The target is 7,8-dihydroneopterin aldolase, a bacterial enzyme of folate synthesis. The site combines strands, neighbouring loops and helices, where aromatic and aliphatic side chains lie among charged ones. Every structure and every effect on binding described here is computed, not measured.

Target sequence: MGKIYLKNMKFYAYHGCLGEEKKIGADYVVNLEVTANLENPSKTDKLKDAIDYVLLNEIVGVEMKKRSNLLENVADRIAKSVFNSFTSVDAVKVLVSKKNPPVRGSLDDVSVSIKRKRN

Starting minibinder: RRRLRRLFRRQLRREMRRLRRALREYGYSEEEVEAVIAEFAEQAQEFLEWLLESDKYSDEEKEALQDLYLRGSARRDRQYYRGLARIERALRQ

Predicted structure:
């Protein structure tokens, strides 16, 4: 088993329960760790055998566009989408960080981390 | 109020041009591009009206929020449609 890390993927989204969150939106940063069997691509050196990290990034972006009330919900949805897109993936860790707009706040961001295993 | 609308419309046109170019680059038809742009513009106009009616923000804050919204929502759409096109192409192979 090996790991693939996508660090600091940046998105704009409208997650949250508050009316202003739904209207204004915010910047988000997503970190993804994918655990998978990398034996075949390590030997064949063929892109078709690998987990394409460009595609992983795009999958995250598609899910981030779908609004959720809770960051846990969008993190869970990202994990599910990765499992559905790559059968070789055994586990996914998703960290979703919301960057508060500069209009007010002593809290710079809020983060939620979810770990999922394929059963 | 009138100044904020004028600034918003100018910024909106800029972001629409960038989004249109990106969607064409991703391979969407002109019909699909037009539909996405129309939806983006409609949502942006709804945001502007909501913001202008709010009494929570100063004019300076409203200007900053307009800029954040337009740049952020346009980037969100560019990333989304690029992702759909790439995922669909990858799954067909």
């Amino acid at each position: 088993m090996g790991k693939i890390y996508l660090k600091n993927m940046k998105f704009y989204a409208y997650h949250g329960c508050l009316g202003e969150e739904k209207k204004i939106g915010a910047d988000y940063v997503v970190n993804l760790e994918v655990t998978a069997n990398l034996e075949n691509p390590s030997k064949t050196d063929k892109l078709k055998d690998a987990i394409d990290y460009v595609l992983l990034n795009e999958i995250v972006g598609v899910e981030m566009k779908k609004r959720s009330n809770l960051l846990e919900n969008v993190a869970d949805r990202i994990a599910k989408s990765v499992f559905n897109s790559f059968t070789s993936v055994d586990a996914v860790k998703v960290l979703v960080s919301k960057k508060n707009p500069p209009v007010r706040g002593s809290l710079d961001d809020v983060s939620v981390s979810i770990k999922r295993k394929r059963n | 109020r009138r100044r904020l609308r004028r600034l918003f419309r100018r910024q909106l046109r800029r972001e629409m041009r960038r989004l249109r170019r990106a969607l064409r680059e991703y391979g969407y038809s002109e019909e699909e591009v037009e539909a996405v742009i129309a939806e983006f513009a409609e949502q942006a106009q709804e945001f502007l009206e909501w913001l202008l009616e709010s009494d929570k923000y100063s004019d300076e804050e409203k200007e900053a929020l307009q800029d954040l919204y337009l740049r952020g929502s346009a980037r969100r759409d560019r990333q989304y449609y690029r992702g759909l096109a790439r995922i669909e192409r990858a799954l067909r192979q």

The binder's second helix and the following loop meet target Glu20, Lys23 and Ile24, while its third helix runs past target Tyr12 and Tyr14 toward Glu58 and Leu55. Mutations are always in the binder. Each candidate is made from and compared with the baseline, the best design so far, which is initially the starting sequence.

Q: Binder Phe47 rests on target Lys23 and Ile24, while Gln79 touches target Phe11 and hydrogen-bonds to the Lys10 backbone. What do p.Phe47Trp and p.Gln79Arg do?

A: The pair is predicted to be neutral, so the baseline stays. Trp47 trades contact with Ile24 for a hydrogen bond to the Lys23 backbone, and Arg79 keeps only the Phe11 contact. Some packing elsewhere disappears, and gains and losses may roughly cancel.

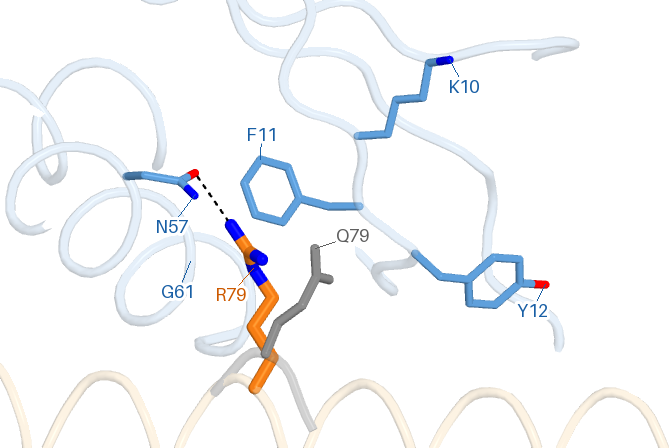
Binder p.Gln79Arg near target Lys10, Phe11 and Tyr12, with the old side chain gray, the new one orange and target residues blue. These views use one predicted model apiece and draw its polar contacts as dashes; a bond that most other predictions lack is treated as absent in the text.

Q: Binder Arg76 lies against target Tyr12, Tyr14 and Lys65, bonding to the lysine's backbone despite their like charges. Ile87 touches target Leu55 and Glu58, and Ala90 touches Leu55. How do p.Arg76Trp, p.Ile87Trp and p.Ala90Ile fare?

A: They are predicted to be strongly deleterious, and no reliable complex emerges. Added bulk along one helix face may prevent it from seating.

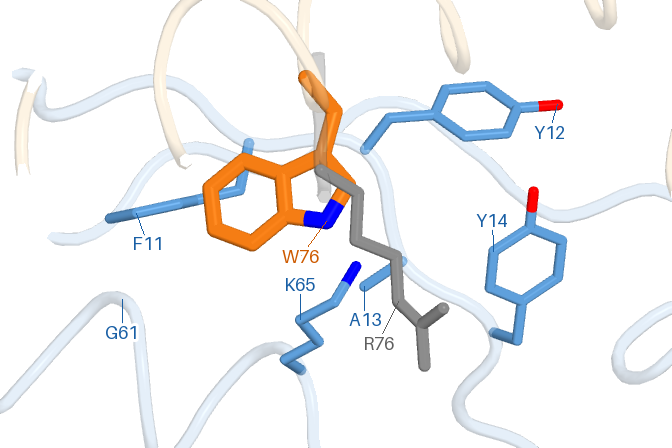
Binder p.Arg76Trp beside target Tyr12, Tyr14 and Lys65.

Q: Binder Trp50 covers target Lys23 and Ile24, and Gly83 grazes target Glu58. What follows from p.Trp50Glu with p.Gly83Arg?

A: The candidate is expected to reduce affinity sharply, and its placement is uncertain. Glutamate probably cannot replace a broad ring over nonpolar Ile24, though the arginine may also contribute.

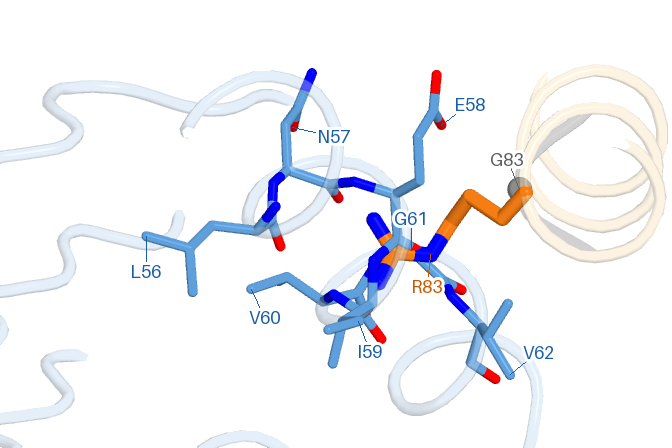
Binder p.Gly83Arg near target Glu58 and Val62, overlaid on the earlier design's pose.

Q: Binder Arg75 forms a salt bridge with target Asp27, and Tyr80 leans on target Val62 and Lys65. What about p.Arg75Thr and p.Tyr80Glu?

A: This combination is predicted to be severely damaging, with no dependable binding arrangement. Threonine cannot form a salt bridge, and glutamate offers valine little nonpolar surface. Either could matter.

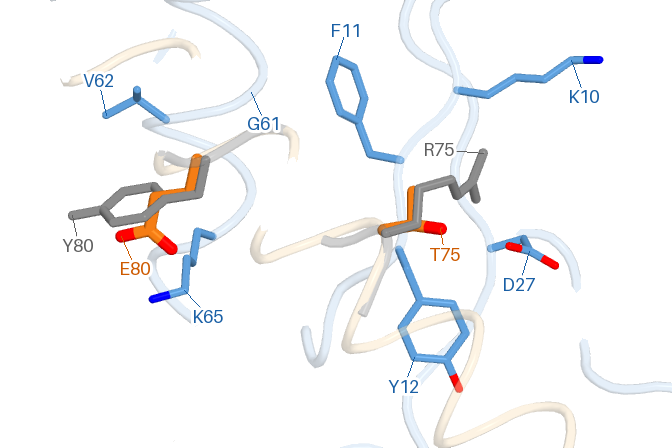
Binder p.Arg75Thr and p.Tyr80Glu near target Asp27, Val62 and Lys65, overlaid on the earlier design's pose.

Q: Binder Trp50 sits on target Lys23 and Ile24, and Arg76 on target Tyr12, Tyr14 and Lys65. How does p.Trp50Asp combine with p.Arg76Trp?

A: Together they are predicted to be highly deleterious, leaving the complex unresolved. Both resemble earlier setbacks, an acid at 50 and a large ring at 76, but neither is tested alone.

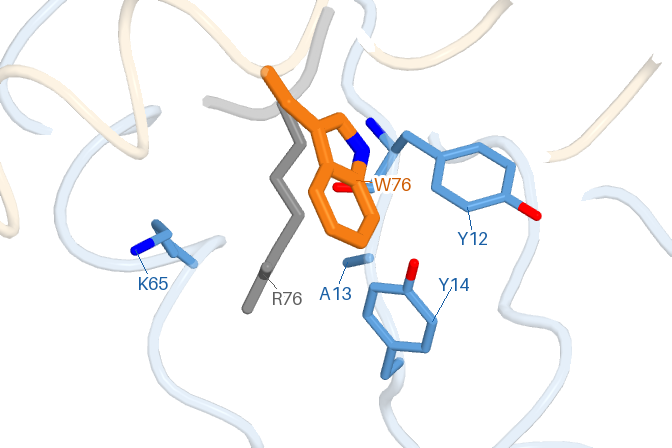
Binder p.Arg76Trp among target Tyr12, Tyr14 and Lys65, overlaid on the earlier design's pose.

Q: Binder Leu65 contacts target Ile24 and Val103, and Arg75 pairs with target Asp27. What is the effect of p.Leu65Met and p.Arg75Glu?

A: They are expected to reduce affinity greatly, and the binder finds no convincing position. Methionine preserves nonpolar character, so the likelier cause is the charge reversal, which would put an acid beside Asp27.

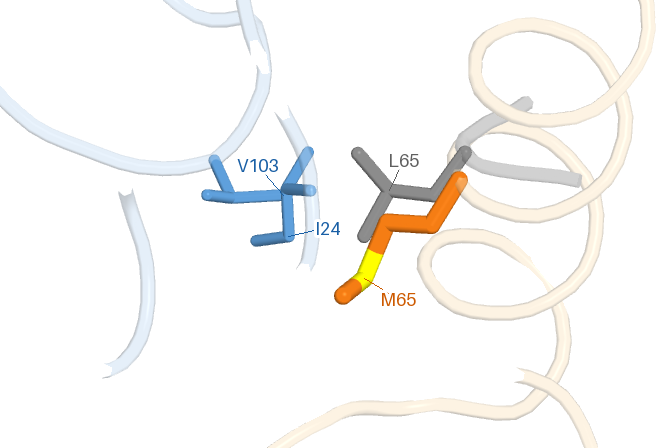
Binder p.Leu65Met beside target Ile24 and Val103.

Q: Binder Tyr69 packs against target Tyr14, while Gly83 just reaches target Glu58. What happens with p.Tyr69Leu and p.Gly83Asp?

A: The result is predicted to be deleterious. Leu69 touches target Ile24 instead, which binder Phe47 and Leu65 no longer contact, and Asp83 lies against Glu58. Lost aromatic packing and repulsion between acids plausibly outweigh a new hydrogen bond from binder Arg76 to Tyr14.

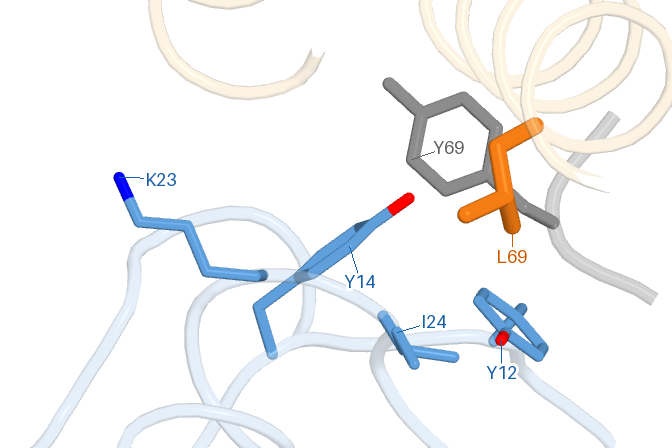
Binder p.Tyr69Leu near target Tyr14 and Ile24.

Q: Binder Arg1, at the chain's start, has no lasting target contact, and Gly83 skims target Glu58. What do p.Arg1Gly and p.Gly83Leu bring?

A: This candidate is predicted to be beneficial and becomes the baseline. Gly1 makes no steady contact, while Leu83 packs against Glu58, perhaps covering its side-chain carbons without adding charge. Binder Arg82 loses its salt bridge to Glu58 and Tyr57 its hydrogen bond to target Glu20, so contacts explain the gain only partly.

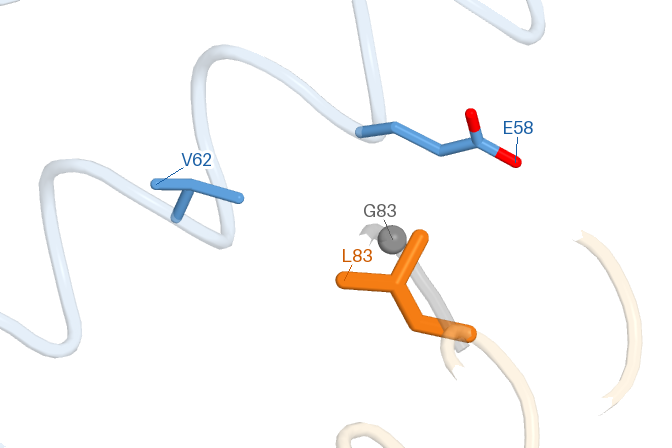
Binder p.Gly83Leu beside target Glu58 and Val62.

Q: Binder Ser73 brushes target Tyr12 and Tyr14, Arg76 rests on both, and Gln79 bonds to the target Lys10 backbone. How do p.Ser73Asp, p.Arg76Gln and p.Gln79Lys perform?

A: The trio is predicted to be very damaging, and no trustworthy pose results. An acid beside the rings could be costly, as could a lysine next to Lys10.

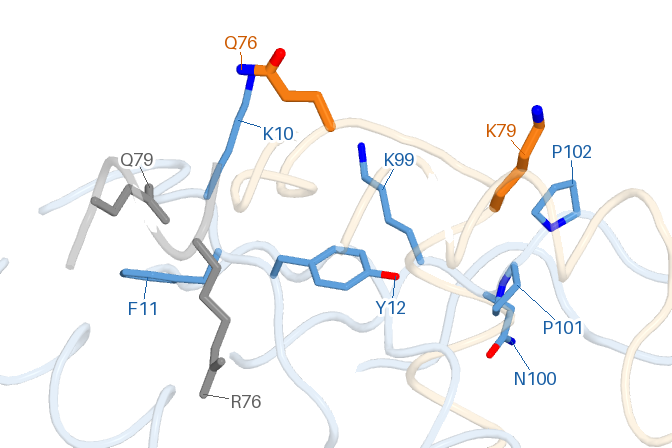
Binder p.Arg76Gln and p.Gln79Lys near target Lys10, Phe11 and Tyr12, overlaid on the earlier design's pose.

Q: Binder Trp50 now spans target Glu20, Lys23 and Ile24, and Gln79 bonds to the target Lys10 backbone. What comes of p.Trp50Gly and p.Gln79Val?

A: Affinity is expected to fall steeply, and the docking is unclear. Glycine removes the whole ring, valine has no side-chain hydrogen-bonding group, and both tend to destabilize helices.

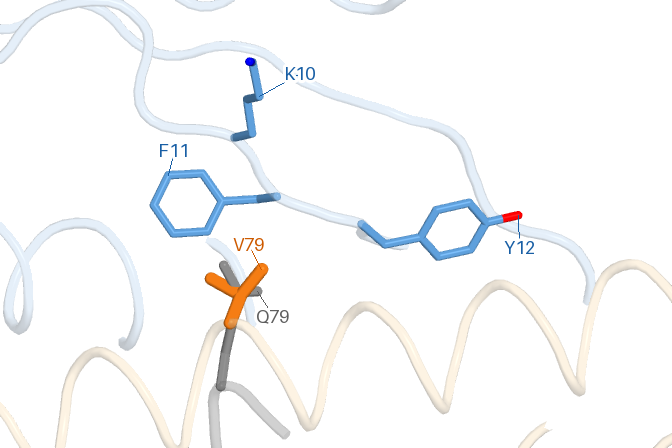
Binder p.Gln79Val near target Lys10, Phe11 and Tyr12.

Q: Binder Leu51 has no steady partner on the target, while Arg76 touches target Tyr12 and Tyr14 near positively charged Lys65. What do p.Leu51Ile and p.Arg76Gln change?

A: They are predicted to be tolerated, without displacing the baseline. Ile51 stays out of contact, and Gln76 hydrogen-bonds to the Tyr12 backbone. That bond and relief from repulsion may offset the lost ring packing.

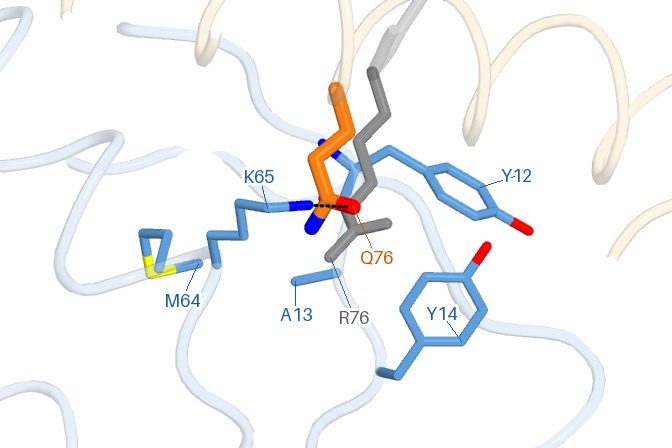
Binder p.Arg76Gln near target Tyr12, Tyr14 and Lys65.

Q: Binder Ser73 lightly touches target Tyr12 and Tyr14, where Arg76 also packs. What if p.Ser73Ala accompanies p.Arg76Gln?

A: The effect is predicted to be neutral, and the baseline holds. Ala73 grazes the same rings, and Gln76 again bonds to the Tyr12 backbone. This suggests that the earlier setback involving Gln76 owes more to binder Asp73 or Lys79.

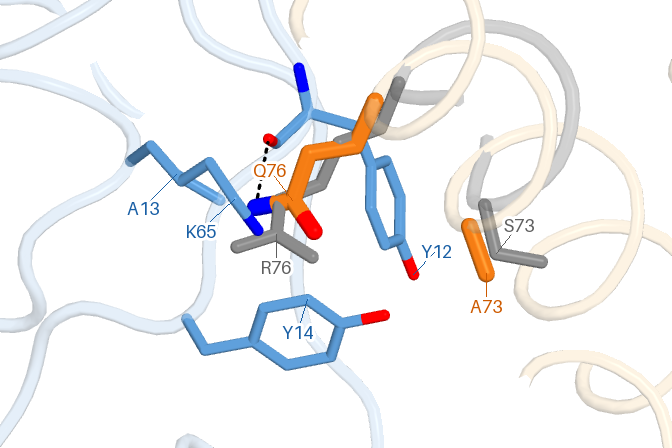
Binder p.Arg76Gln and p.Ser73Ala beside target Tyr12 and Tyr14.

Q: Binder Lys56 forms a salt bridge with target Glu20, Leu68 touches target Tyr12 and Pro101, and Leu83 meets target Glu58. What results from p.Lys56Asn, p.Leu68Thr and p.Leu83His?

A: The set is predicted to be strongly damaging, without a credible complex. Asparagine gives up the charge pairing and threonine has less reach toward Tyr12, but their effects cannot be separated from the histidine's.

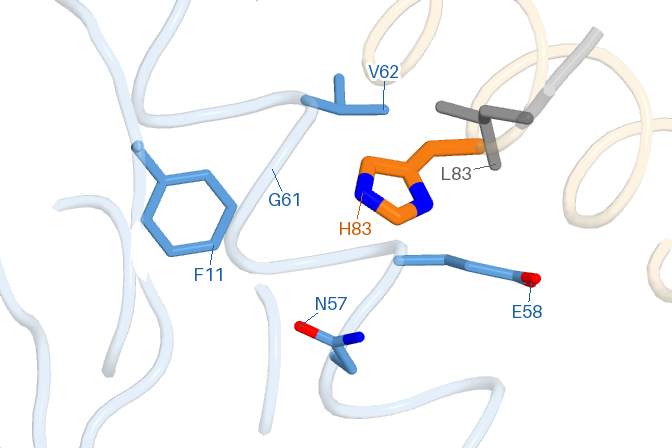
Binder p.Leu83His near target Glu58 and Val62.

Q: Binder Leu68 lies on target Tyr12 and Pro101, and Leu83 on target Glu58. How do p.Leu68Lys and p.Leu83Gly compare with the baseline?

A: They are expected to enhance affinity, and this candidate becomes the baseline. Lys68 packs on Tyr12 and target Ile24, probably using its long carbon chain, while Gly83 grazes Glu58 and target Val62. Binder Tyr57 regains its bond to target Glu20, and Tyr80 its contact with Val62. Leucine at 83 thus appears dispensable, and only p.Arg1Gly and p.Leu68Lys now differ from the start.

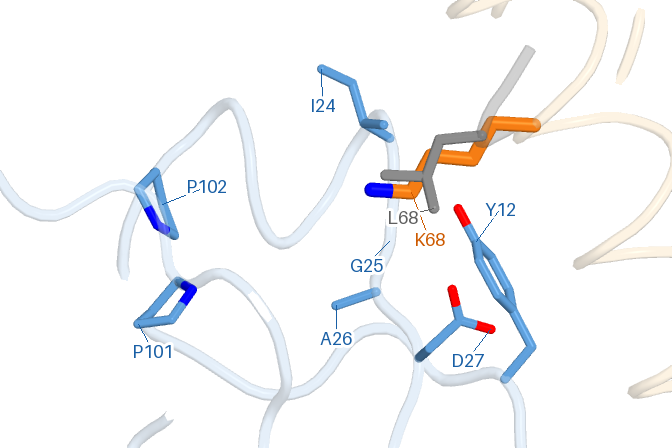
Binder p.Leu68Lys among target Tyr12, Ile24 and Pro101.

Q: Binder Lys56 pairs with target Glu20, and Leu65 rests on target Ile24. Where do p.Lys56Glu and p.Leu65Val lead?

A: This pair is predicted to be damaging. Glu56 finds a salt bridge with target Arg104 but sits near Glu20, and that repulsion may cost more than the bridge returns. Val65 still touches Ile24, though binder Lys68 no longer does.

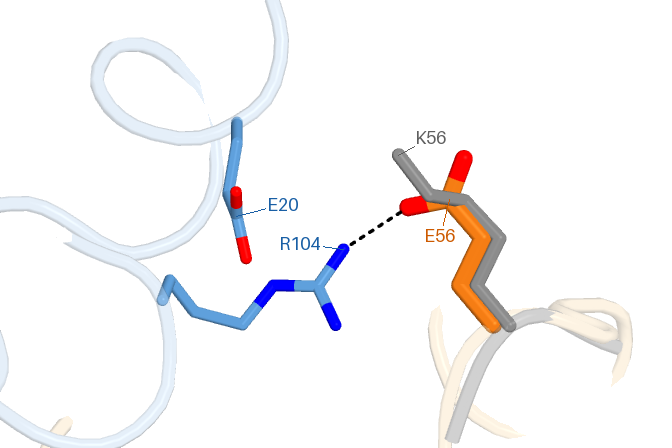
Binder p.Lys56Glu near target Glu20 and Arg104.

Q: Binder Leu65 contacts target Ile24, while Arg86 lies along target Glu58 in a salt bridge. What do p.Leu65Lys and p.Arg86Gln achieve?

A: They are predicted to be markedly deleterious. Lys65 of the binder keeps the Ile24 contact and pairs with target Glu20, while Gln86 touches Glu58 without a bridge, and binder Lys68 leaves Ile24. Salt bridges are apparently not interchangeable, although charge beside Ile24 may also hurt.

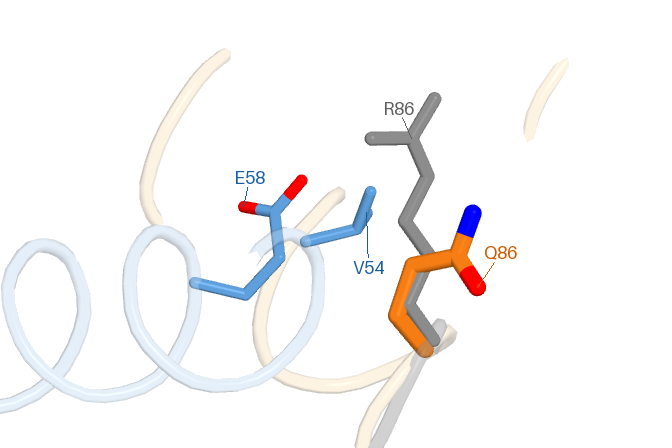
Binder p.Arg86Gln near target Val54 and Glu58.

Q: Binder Trp50 covers target Lys23 and Ile24, Gly72 skims target Tyr12, and Gln79 meets target Phe11 and the Lys10 backbone. What about p.Trp50Asn, p.Gly72Asn and p.Gln79Asn?

A: A large reduction in affinity is expected, with no well-defined pose. Asparagine may be too small at 50, too large at 72 or too short at 79.

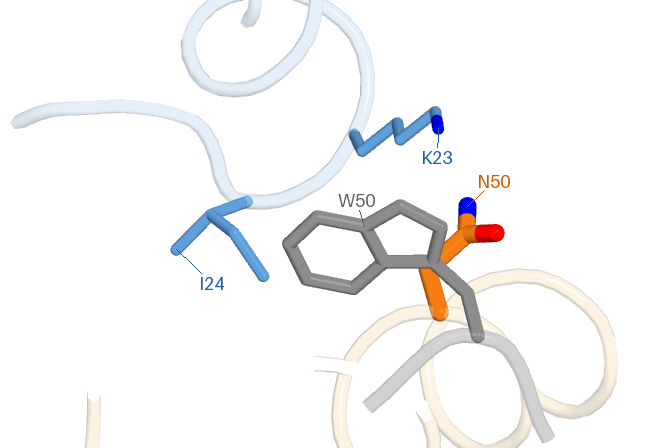
Binder p.Trp50Asn beside target Lys23 and Ile24.

Q: Binder Phe47 touches target Lys23 and Ile24, Arg75 engages target Asp27 and the Phe11 backbone, and Arg86 pairs with target Glu58. How do p.Phe47Asn, p.Arg75Trp and p.Arg86Asn fare?

A: The combination is predicted to be severely deleterious. Asn47 bonds to the Lys23 backbone, Trp75 packs on target Lys10, Phe11 and Tyr12, and Asn86 hydrogen-bonds to Glu58. Binder Lys68 takes over Asp27, but this seemingly cannot repay the lost arginine bridges and packing on Ile24.

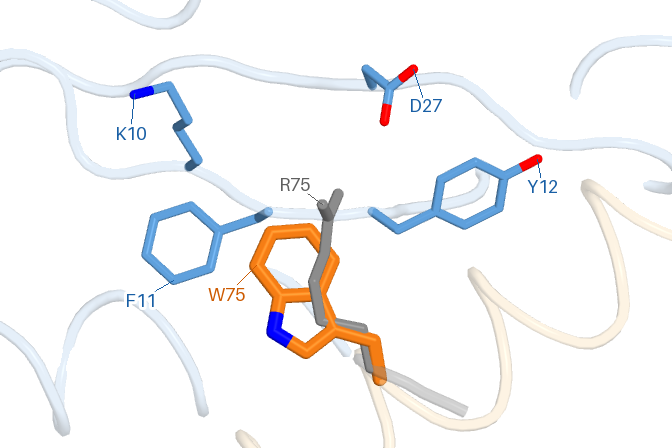
Binder p.Arg75Trp near target Lys10, Phe11, Tyr12 and Asp27.

Q: Binder Leu51 and the loop residue Asp55 lack steady target contacts, while Arg76 touches target Tyr12, Tyr14 and Lys65. What is the effect of p.Leu51Ile, p.Asp55Pro and p.Arg76Gln?

A: This candidate is predicted to be advantageous and replaces the baseline. Gln76 keeps that packing and bonds to the Tyr12 backbone instead of the Lys65 backbone. Binder Asp77 gains a salt bridge to target Lys65, perhaps helped by the arginine's removal. Ile51 and Pro55 make no steady contact, though proline may stiffen the loop. The other two mutations were neutral together on a different baseline, so proline cannot take sole credit.

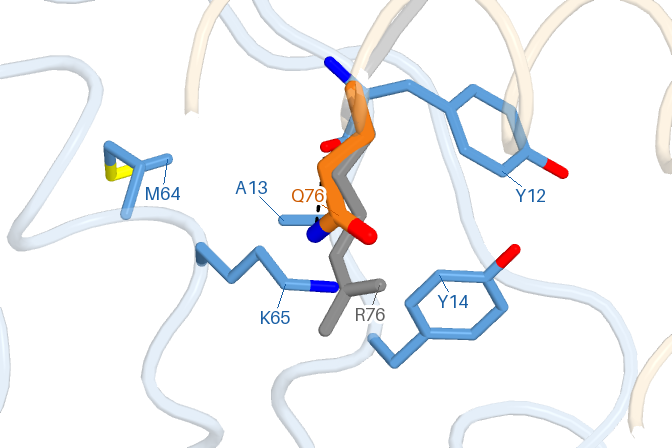
Binder p.Arg76Gln among target Tyr12, Tyr14 and Lys65.

That candidate is the best overall, carrying p.Arg1Gly, p.Leu51Ile, p.Asp55Pro, p.Leu68Lys and p.Arg76Gln. It is predicted to bind far better than the start, with a confidently modelled interface.

Final sequence: GRRLRRLFRRQLRREMRRLRRALREYGYSEEEVEAVIAEFAEQAQEFLEWILESPKYSDEEKEALQDKYLRGSARQDRQYYRGLARIERALRQ

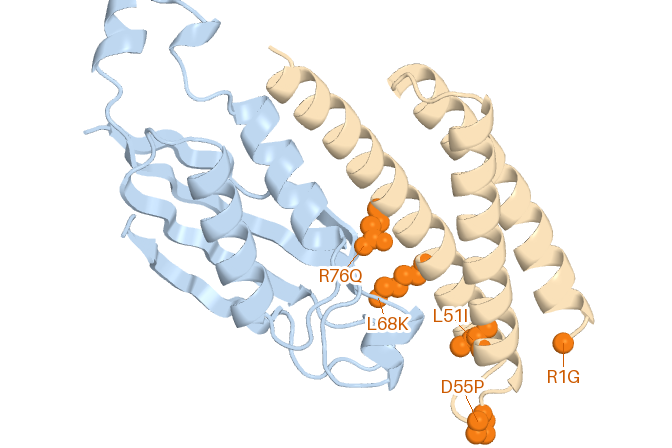
The final complex, with the target pale blue, the binder pale orange and side chains that differ from the start as orange spheres.

For this target, the predictions favor nonpolar cover over Lys23 and Ile24, supplied by aromatic binder residues 47 and 50 with Leu65. Around target Tyr12 and Tyr14, they favor a long side chain at binder 68, tyrosine at 69, small residues at 72 and 73, and glutamine at 76. Binder Arg75 and Gln79 bond to the target Lys10 backbone in the final model, while Tyr80, Leu84, Ile87 and Ala90 cover the helical surface around target Val62 and Leu55.

They also favor complementary charges: binder Lys56 at target Glu20, Arg82 and Arg86 at target Glu58, and Asp77 at target Lys65. Although mutations were always tested in groups, the predictions argue against shrinking binder Trp50, replacing Arg75 or Arg86, putting tryptophan at 76, and placing acids opposite the target's acids.